# Mutating an antibody Fv against a PIN domain-containing protein

The target, a bacterial PIN domain-containing protein: MRILLDTHVLLWSLGQPEHLPRDQRDTLCRRENEVYFSAASIWEIAIKTGLKRFGFNCRPDDIAAAARETGFTELPVLARQASQVAQLPPIHGDPFDRLLIAQAMTVRATFVTADAMLWRYGALVQVI

The starting binder, an antibody Fv: VH: EVQLQQSGTVLARPGASVKMSCEASGYIFEYDWMHWVKQRPGQGLEWIGAIGIENGTTSYIQKFKGKAKLTAVTSTTSVYMELSSLTNEDSAVYYCTLPTVLEDPTYWGQGTLVTVSA VL: EIVLTQSPVTLSVTPGDSVSLSCRASRDIEYMVHWFQQTSHESPRLLIKYASELVSGIPSRFSGSGSGTDFTLSINSVETEDFGMYFCQQVYELPLTFGGGTKLEIK

The two are predicted to dock like this:
């Protein structure tokens, strides 16, 4: 299955995997799953000042490199994906989450997040 | 306008299983959750679970894990709930509901009455 | 699971009275509460969404307020069609949960 990680889940998977539920950790390691990280998450990290991680500074370039080395595939932000944000219901105001959800819809991926309120965007959202 | 049409009254014996349906007509957002709610006579509402109409993803409240099973048929925009190992505690009206992602309103089916008796 | 506690369990009033119904959540759920009315053996109907937003077509005598853990449904000048059951529901997270209900009955 295709999986798109939100920014916090990405950071946890790379540096603090104990924050992930055990079954979610197992899912991310399965070879039949395509796990994506978005360029928008890298941009969010650059803006919000990074978190300390296992041997990594929260530098955007280092996070992107670590994600690729783990086997995650980068998802670029395309104009069609950005345009899809306008079709989302106005459930909350976080522009990064809204863009990530629009990208997940566009590529038909499950969006994995720790934000419980995002369930309302639809059944593509998996709350951990 | 969305309408939810549920299957008819079921009479069942203890230990049996029952499968009921909810068919949606009108505009349905492809990522919508179809929810199921139980109401015993003279009692309040209990949320059972929900299913993604297009992708079949399910969520259940703990009390109904193993009791209720939700499935979906995308081509007809239909959702099914199967209740297993029936007891008289399962005698209730069961509603499907569709709180659309887009706004308003929460739509409710007319309910399916299940009666379990020996 | 988030527990919603509604009070009072039963409220007996005369048409024309104004009333307030309480819903208390077991933890902070922001404004993520819906209020439903069920006036017979019919399906519930949504009155208030997100604590305070009146649903289109619902009479203006209904209003909602509150945030965090304490929520109130108010009915200004109760009418005869308003008697029945009222339920709050949290929509903050799955699994969703309902309060136990308040019965509004004629005195």
């Amino acid at each position: 299955m295709r999986i798109l990680l939100d920014t916090h889940v990405l950071l946890w998977s790379l540096g603090q995997p104990e924050h992930l539920p055990r079954d979610q950790r197992d899912t991310l390691c399965r070879r039949e799953n395509e796990v994506y990280f978005s360029a928008a998450s890298i941009w969010e990290i650059a803006i919000k000042t990074g978190l300390k991680r296992f041997g990594f500074n929260c530098r955007p370039d280092d996070i992107a490199a670590a994600a690729r080395e783990t086997g995650f595939t980068e998802l670029p932000v395309l104009a069609r994906q950005a345009s899809q944000v306008a079709q989302l219901p106005p459930i909350h105001g976080d522009p990064f989450d809204r863009l990530l959800i629009a990208q997940a819809m566009t590529v038909r991926a499950t969006f994995v997040t720790a934000d419980a309120m995002l369930w309302r965007y639809g059944a593509l959202v998996q709350v951990i | 306008e969305v309408q939810l049409q549920q299957s008819g009254t079921v009479l069942a014996r203890p230990g049996a299983s029952v499968k009921m349906s909810c068919e949606a007509s009108g505009y349905i957002f492809e990522y919508d959750w179809m929810h199921w709610v139980k109401q015993r006579p003279g009692q309040g509402l209990e949320w059972i679970g929900a299913i993604g109409i297009e992708n079949g993803t399910t969520s259940y409240i703990q009390k109904f894990k193993g009791k209720a099973k939700l499935t979906a048929v995308t081509s007809t925009t239909s959702v099914y709930m199967e209740l297993s190992s029936l007891t008289n505690e399962d005698s209730a009206v069961y509603y499907c509901t569709l709180p659309t992602v887009l706004e308003d309103p929460t739509y409710w089916g007319q309910g399916t009455l299940v009666t379990v008796s020996a | 699971e988030i527990v919603l506690t509604q009070s009072p369990v039963t409220l007996s009033v005369t048409p024309g009275d104004s009333v307030s119904l309480s819903c208390r959540a077991s933890r902070d759920i922001e404004y993520m509460v819906h209020w439903f009315q069920q006036t017979s053996h019919e399906s519930p109907r949504l009155l208030i969404k997100y604590a305070s937003e009146l649903v289109s077509g619902i009479p203006s005598r209904f209003s909602g307020s509150g945030s965090g853990t304490d929520f109130t449904l108010s009915i200004n000048s109760v009418e005869t069609e308003d008697f029945g059951m009222y339920f709050c529901q949290q929509v903050y997270e799955l699994p969703l949960t309902f309060g136990g209900g308040t019965k509004l009955e004629i005195k």

Numbering runs sequentially along each chain, and binder residues are marked heavy or light. All structures and effects on binding here are computational predictions, not measurements.

The site spans helical target residues, including Met105, Met117, Trp119 and Arg120, and loop residues, including Pro89, Arg108 and Ala123. At the start, heavy Trp33 and His35 and light Leu94 and Leu96 surround target Trp119, while heavy Glu30 forms a salt bridge with target Arg108. Each design is built on the incumbent, the best so far, and compared with it.

## Phenylalanine in place of heavy Tyr31

According to the model, this mutation probably leaves affinity unchanged, and the incumbent stays. Both rings rest against target Met105 and Leu124, and the backbone hydrogen bond to target Ala123 survives, so the hydroxyl seems dispensable. Elsewhere, light Tyr50 loses contact with target Arg120.

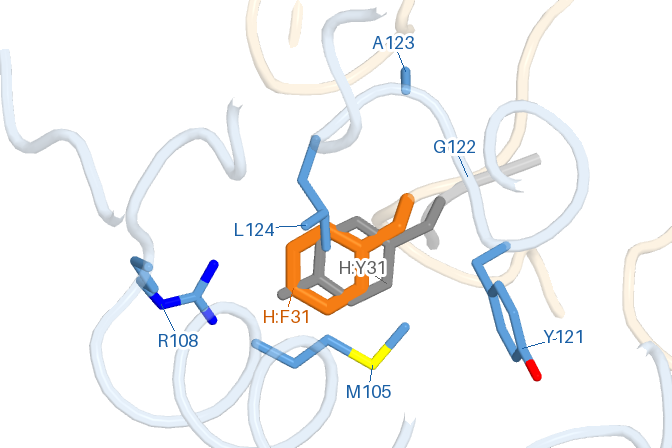
Heavy Tyr31 (old side chain, gray) and phenylalanine (new, orange), with target residues in blue, including Met105, Ala123 and Leu124. Only one of the repeated predictions is pictured each time, with dashes for its possible hydrogen bonds; a bond that most other predictions lack is treated as absent in the text.

## Phenylalanine in place of heavy Glu103

This variant is predicted to bind worse than the incumbent and is dropped. The glutamate, in CDR-H3, has no consistent target contact, and the variant cannot be placed reliably, so contacts leave the loss unexplained.

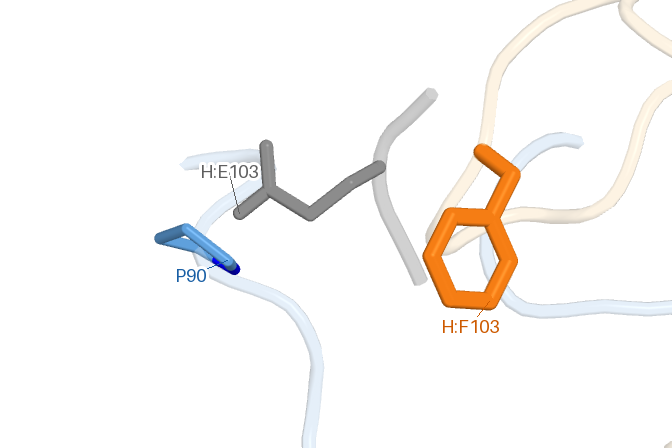
Phenylalanine in place of heavy Glu103, with target Pro90.

## Valine, phenylalanine and lysine in place of light Tyr92, Leu94 and Leu96

The modelled complex appears far less stable, and the incumbent stays. Originally, light Tyr92 lies against target Met117 and hydrogen-bonds through its backbone to target Trp119, which both leucines touch. The variant has no trustworthy pose. Lysine may bring a charge into a nonpolar pocket, but no mutation can be blamed individually.

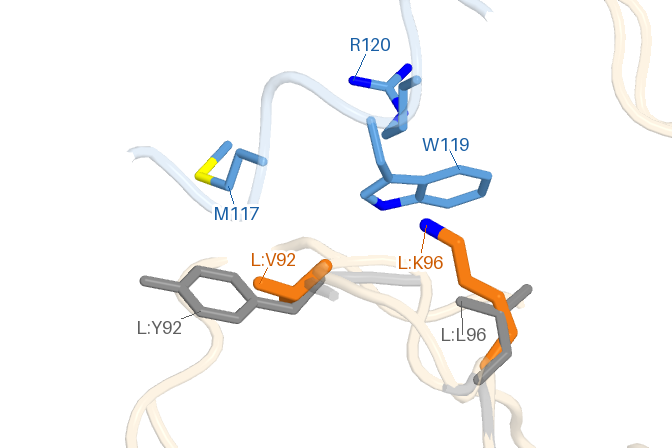
Valine at light 92 and lysine at light 96, laid onto the earlier pose, with target Met117, Trp119 and Arg120.

## Arginine in place of light Leu94

The binder is now expected to bind much less readily, so arginine is discarded. Leucine offers target Trp119 a nonpolar surface, whereas the variant finds no dependable pose. Arginine can stack on aromatic rings, but here its charge is plausibly too costly to bury.

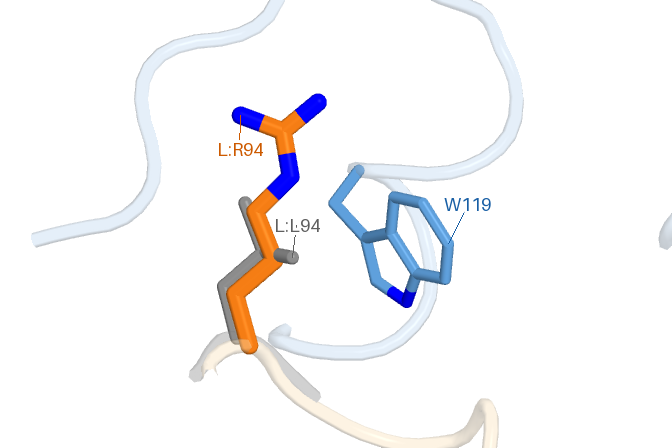
Arginine in place of light Leu94, laid onto the earlier pose, with target Trp119.

## Methionine in place of light Leu94

The predicted complex is about as tight as the incumbent's, and leucine stays. Methionine keeps the contact with target Trp119, and light Glu93 now touches target Ala116. Taken with the arginine result, this suggests a preference for an uncharged, hydrophobic side chain.

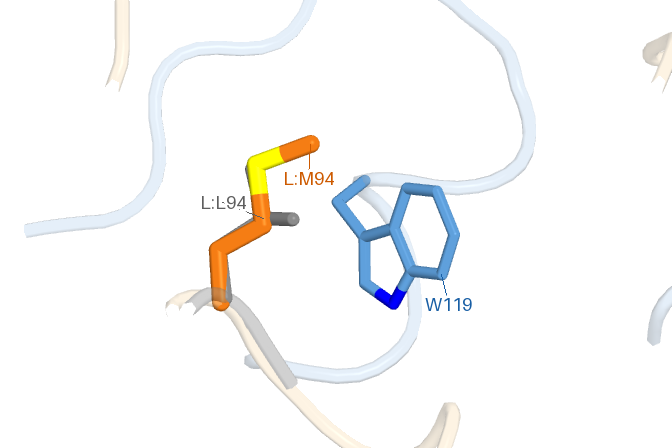
Methionine in place of light Leu94, with target Trp119.

## Proline in place of light Tyr31

Predicted binding resembles that of the incumbent, which is retained. Tyrosine only grazes target Ile91 and proline makes no lasting contact, so there seems little to lose. Light Glu93 picks up target Ala116, while heavy Val101 leaves target Tyr121.

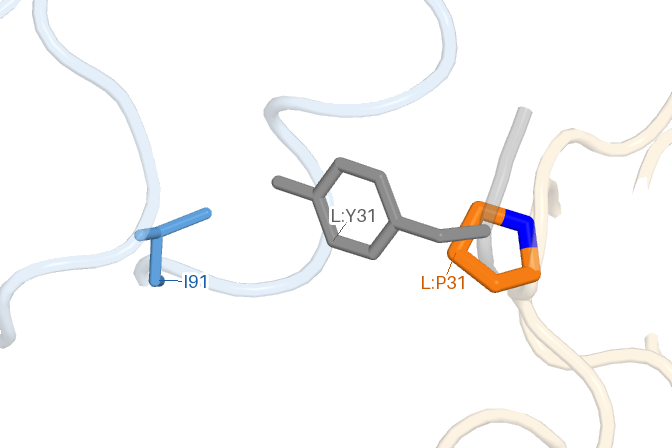
Proline in place of light Tyr31, with target Ile91.

## Methionine in place of heavy His35

In the model, this mutation probably boosts affinity greatly, and the variant becomes the incumbent. Both side chains touch target Trp119, but flexible, nonpolar methionine may fit the indole better, without burying histidine's polar nitrogens.

Heavy Pro99 now also meets target Trp119, heavy Asn55 settles against target Ala123, and heavy Glu54 forms a salt bridge with target Arg108. Packing is lost between heavy Val101 and target Tyr121, and between light Tyr50 and target Arg120.

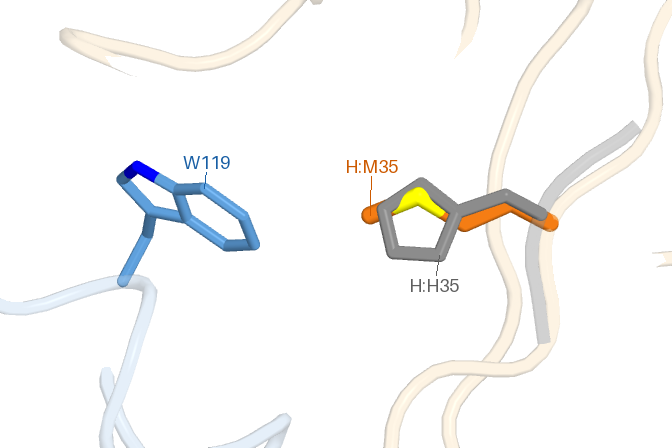
Methionine in place of heavy His35, with target Trp119.

## Threonine in place of heavy Pro105

This variant is a better predicted binder and takes over as incumbent. Neither residue holds a contact with the target, so the effect is presumably indirect: removing proline may let CDR-H3 settle differently. Heavy Val101 trades target Ile91 for Tyr121, and light Val91 packs against target Trp119. Heavy Pro99 and Asn55 lose their recently gained packing.

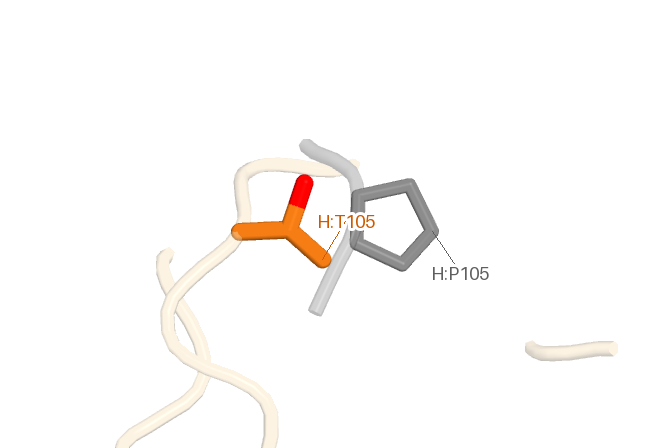
Threonine in place of heavy Pro105, with the old binder laid onto the new pose and no target residue close enough to draw.

## Leucine in place of heavy Ile53

The computed complex appears as stable as the incumbent's, and isoleucine stays. Neither isomer engages the target consistently, which fits a neutral swap. Heavy Tyr31 loses the incumbent's hydrogen bond to the backbone of target Met105, at no evident cost.

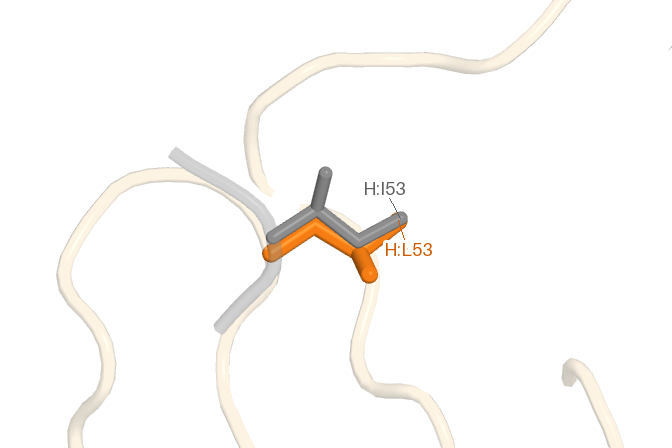
Leucine in place of heavy Ile53, with no target residue close enough to draw.

## Leucine in place of heavy Glu54 and light Tyr92, valine in place of light Leu94

This design is expected to bind far less readily and is set aside. Heavy 54 only brushes target Arg108 before and after, light Leu92 still meets target Met117 and adds a backbone hydrogen bond to Trp119, and light Val94 still touches that tryptophan.

However, heavy Trp33 stops packing against target Trp119, light Glu30 leaves target Met117, and heavy Tyr31 loses its bond to target Met105. The smaller light-chain residues may loosen the pocket, though the mutations' effects cannot be separated.

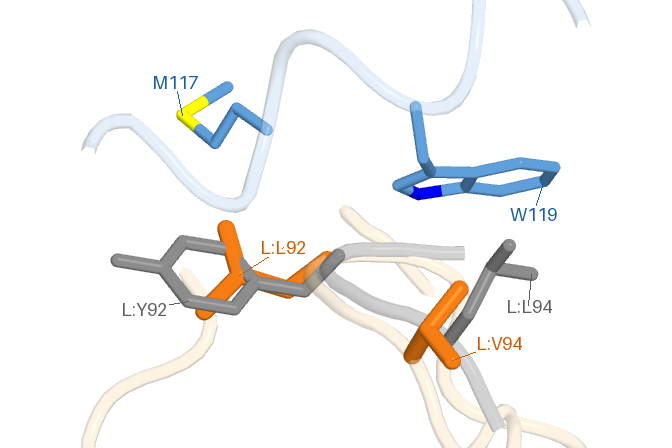
Leucine at light 92 and valine at light 94, with target Met117 and Trp119.

## Proline in place of heavy Thr100

The predicted complex is likely looser, so threonine stays. Neither residue makes a stable target contact, and heavy Tyr31 even gains one with target Gly122, so contacts do not explain the result. Proline lacks an amide hydrogen and restricts the backbone, which may distort CDR-H3.

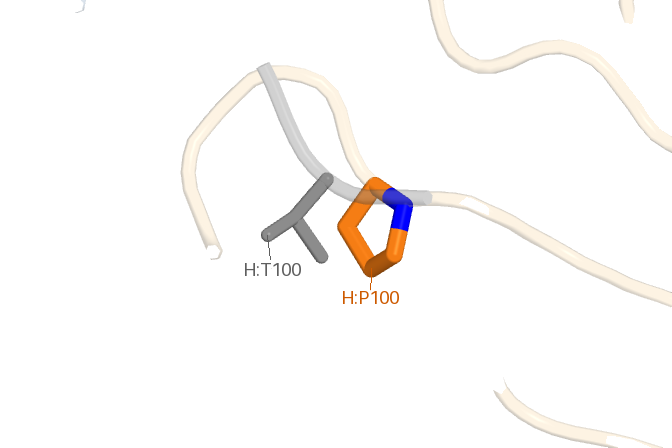
Proline in place of heavy Thr100, with no target residue close enough to draw.

## Glutamate in place of light Tyr50

Predicted binding trails the incumbent's, and tyrosine is kept. Its hydrogen bond to target Arg120 becomes a salt bridge. Charge pairing need not pay: stripping water from a carboxylate is costly, and the ring may provide useful shape.

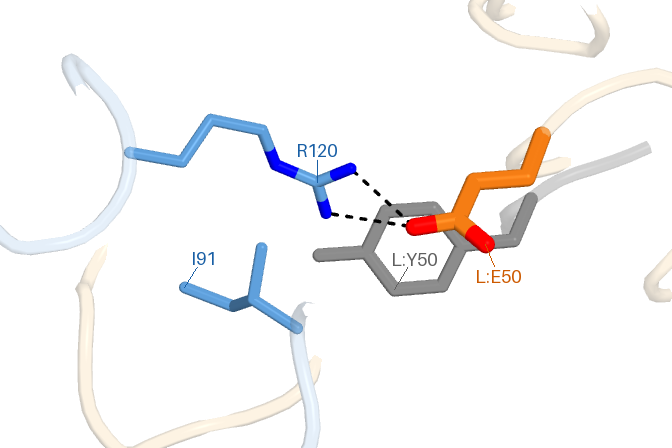
Glutamate in place of light Tyr50, with target Ile91 and Arg120.

## Valine in place of heavy Phe29

The model suggests that this mutation sharply lowers affinity, and it is dropped. Phenylalanine lies against target Met105, which the shorter valine no longer holds; the ring may also support CDR-H1's shape. Light Tyr50 additionally loses its hydrogen bond to target Arg120.

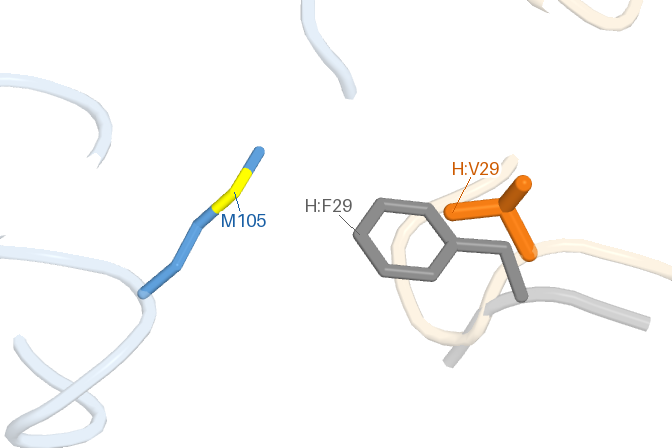
Valine in place of heavy Phe29, with target Met105.

## Threonine in place of heavy Gly52, serine and methionine in place of light Tyr31 and Leu94

This variant is a far worse predicted binder, and the incumbent stands. Beforehand, heavy Gly52 skims target Ala123, light Tyr31 hydrogen-bonds to the backbone of target Ile91, and light Leu94 touches target Trp119. Afterwards, no pose is reliable. An earlier incumbent tolerates methionine at light 94 and proline at light 31, so crowding at heavy 52 is a reasonable but unproven suspect.

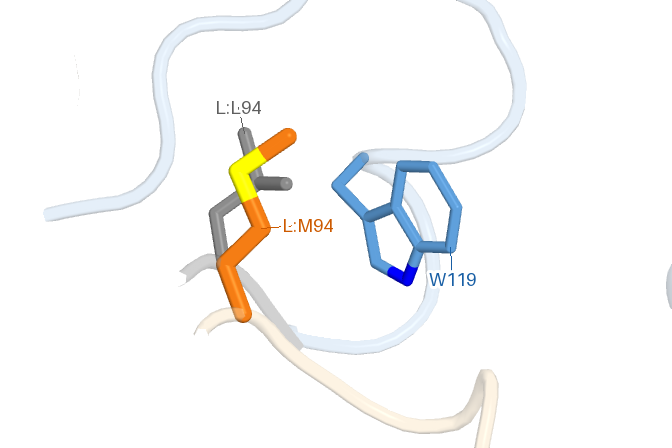
Methionine in place of light Leu94, with target Trp119.

## Isoleucine in place of heavy Pro99, lysine and glutamate in place of light Tyr31 and Val55

The modelled complex appears more stable, and all three mutations enter the new incumbent. Heavy Ile99 packs against target Trp119, where the incumbent's proline has no regular contact. Light Lys31 gives up the bond to target Ile91, and light 55 engages nothing consistently before or after. Light Met32 gains target Ile91, and heavy Asn55 regains packing against target Ala123. More hydrophobic cover for the indole is a plausible benefit, but no variant isolates it.

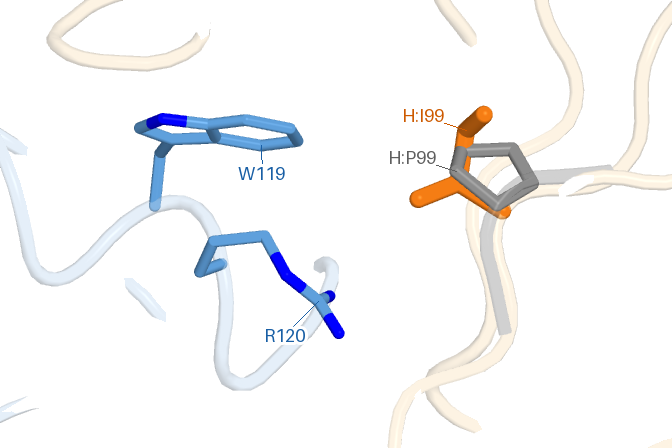
Isoleucine in place of heavy Pro99, with target Trp119 and Arg120.

## Glutamine, isoleucine and tyrosine in place of heavy Asp32, Val101 and Asp104

This design is expected to bind much less readily and is not kept. Heavy 32 stays marginal at target Ala123, while heavy 101 shifts from target Tyr121 to Pro89. Heavy Asp104 packs against target Pro89 and Arg120 and forms a salt bridge with the latter; tyrosine merely grazes target Pro90 and Ile91.

Heavy Thr100 also loses the incumbent's backbone bond to target Arg120, and heavy Ile99 leaves target Trp119. Disrupted CDR-H3 anchoring could explain the loss, although the mutations are tested only together.

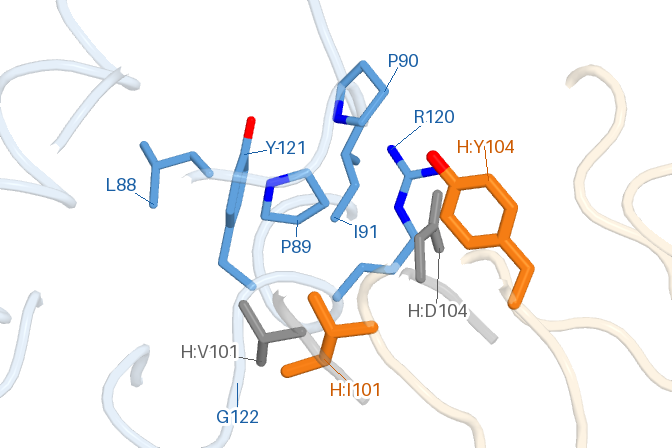
Isoleucine at heavy 101 and tyrosine at heavy 104, with target residues including Pro89, Pro90, Ile91, Arg120 and Tyr121.

## The overall best design

The best design carries heavy Met35, Ile99 and Thr105 with light Lys31 and Glu55. It is predicted to bind far better than the start, and its interface is modelled with confidence.

Its sequence: VH: EVQLQQSGTVLARPGASVKMSCEASGYIFEYDWMMWVKQRPGQGLEWIGAIGIENGTTSYIQKFKGKAKLTAVTSTTSVYMELSSLTNEDSAVYYCTLITVLEDTTYWGQGTLVTVSA VL: EIVLTQSPVTLSVTPGDSVSLSCRASRDIEKMVHWFQQTSHESPRLLIKYASELESGIPSRFSGSGSGTDFTLSINSVETEDFGMYFCQQVYELPLTFGGGTKLEIK

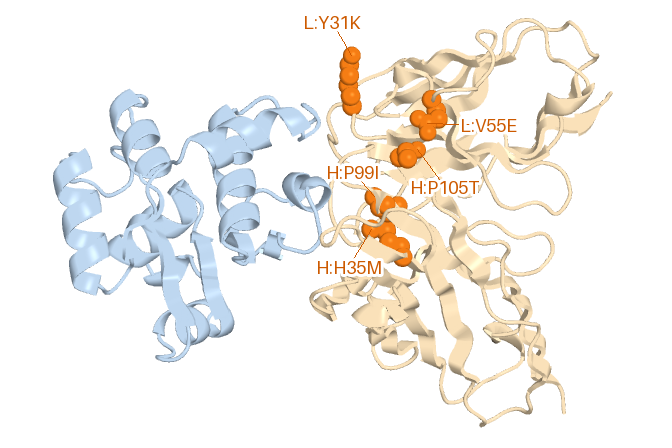
The whole final complex, with the target pale blue, the binder pale orange and side chains that differ from the start as orange spheres.

## What the predictions favor

The predictions favor a hydrophobic enclosure for target Trp119, built from heavy Trp33, Met35 and Ile99 and light Val91, Leu94 and Leu96. Methionine at heavy 35 has the strongest individual support, and light 94 accepts leucine or methionine.

Beside target Met105, they favor rings: phenylalanine at heavy 29 and either tyrosine or phenylalanine at heavy 31. Around target Arg120, the best design uses light Tyr50, heavy Asp104 and the backbone of heavy Thr100, while heavy Glu30 pairs with target Arg108. Within CDR-H3, threonine is preferred to proline at heavy 100 and 105.

They argue against arginine at light 94, glutamate at light 50, shrinking heavy 29 to valine, and phenylalanine at heavy 103. Enlarging heavy Gly52, replacing heavy Asp104 or light Tyr92, and charging light 96 also call for caution, though that evidence comes only from combined mutations.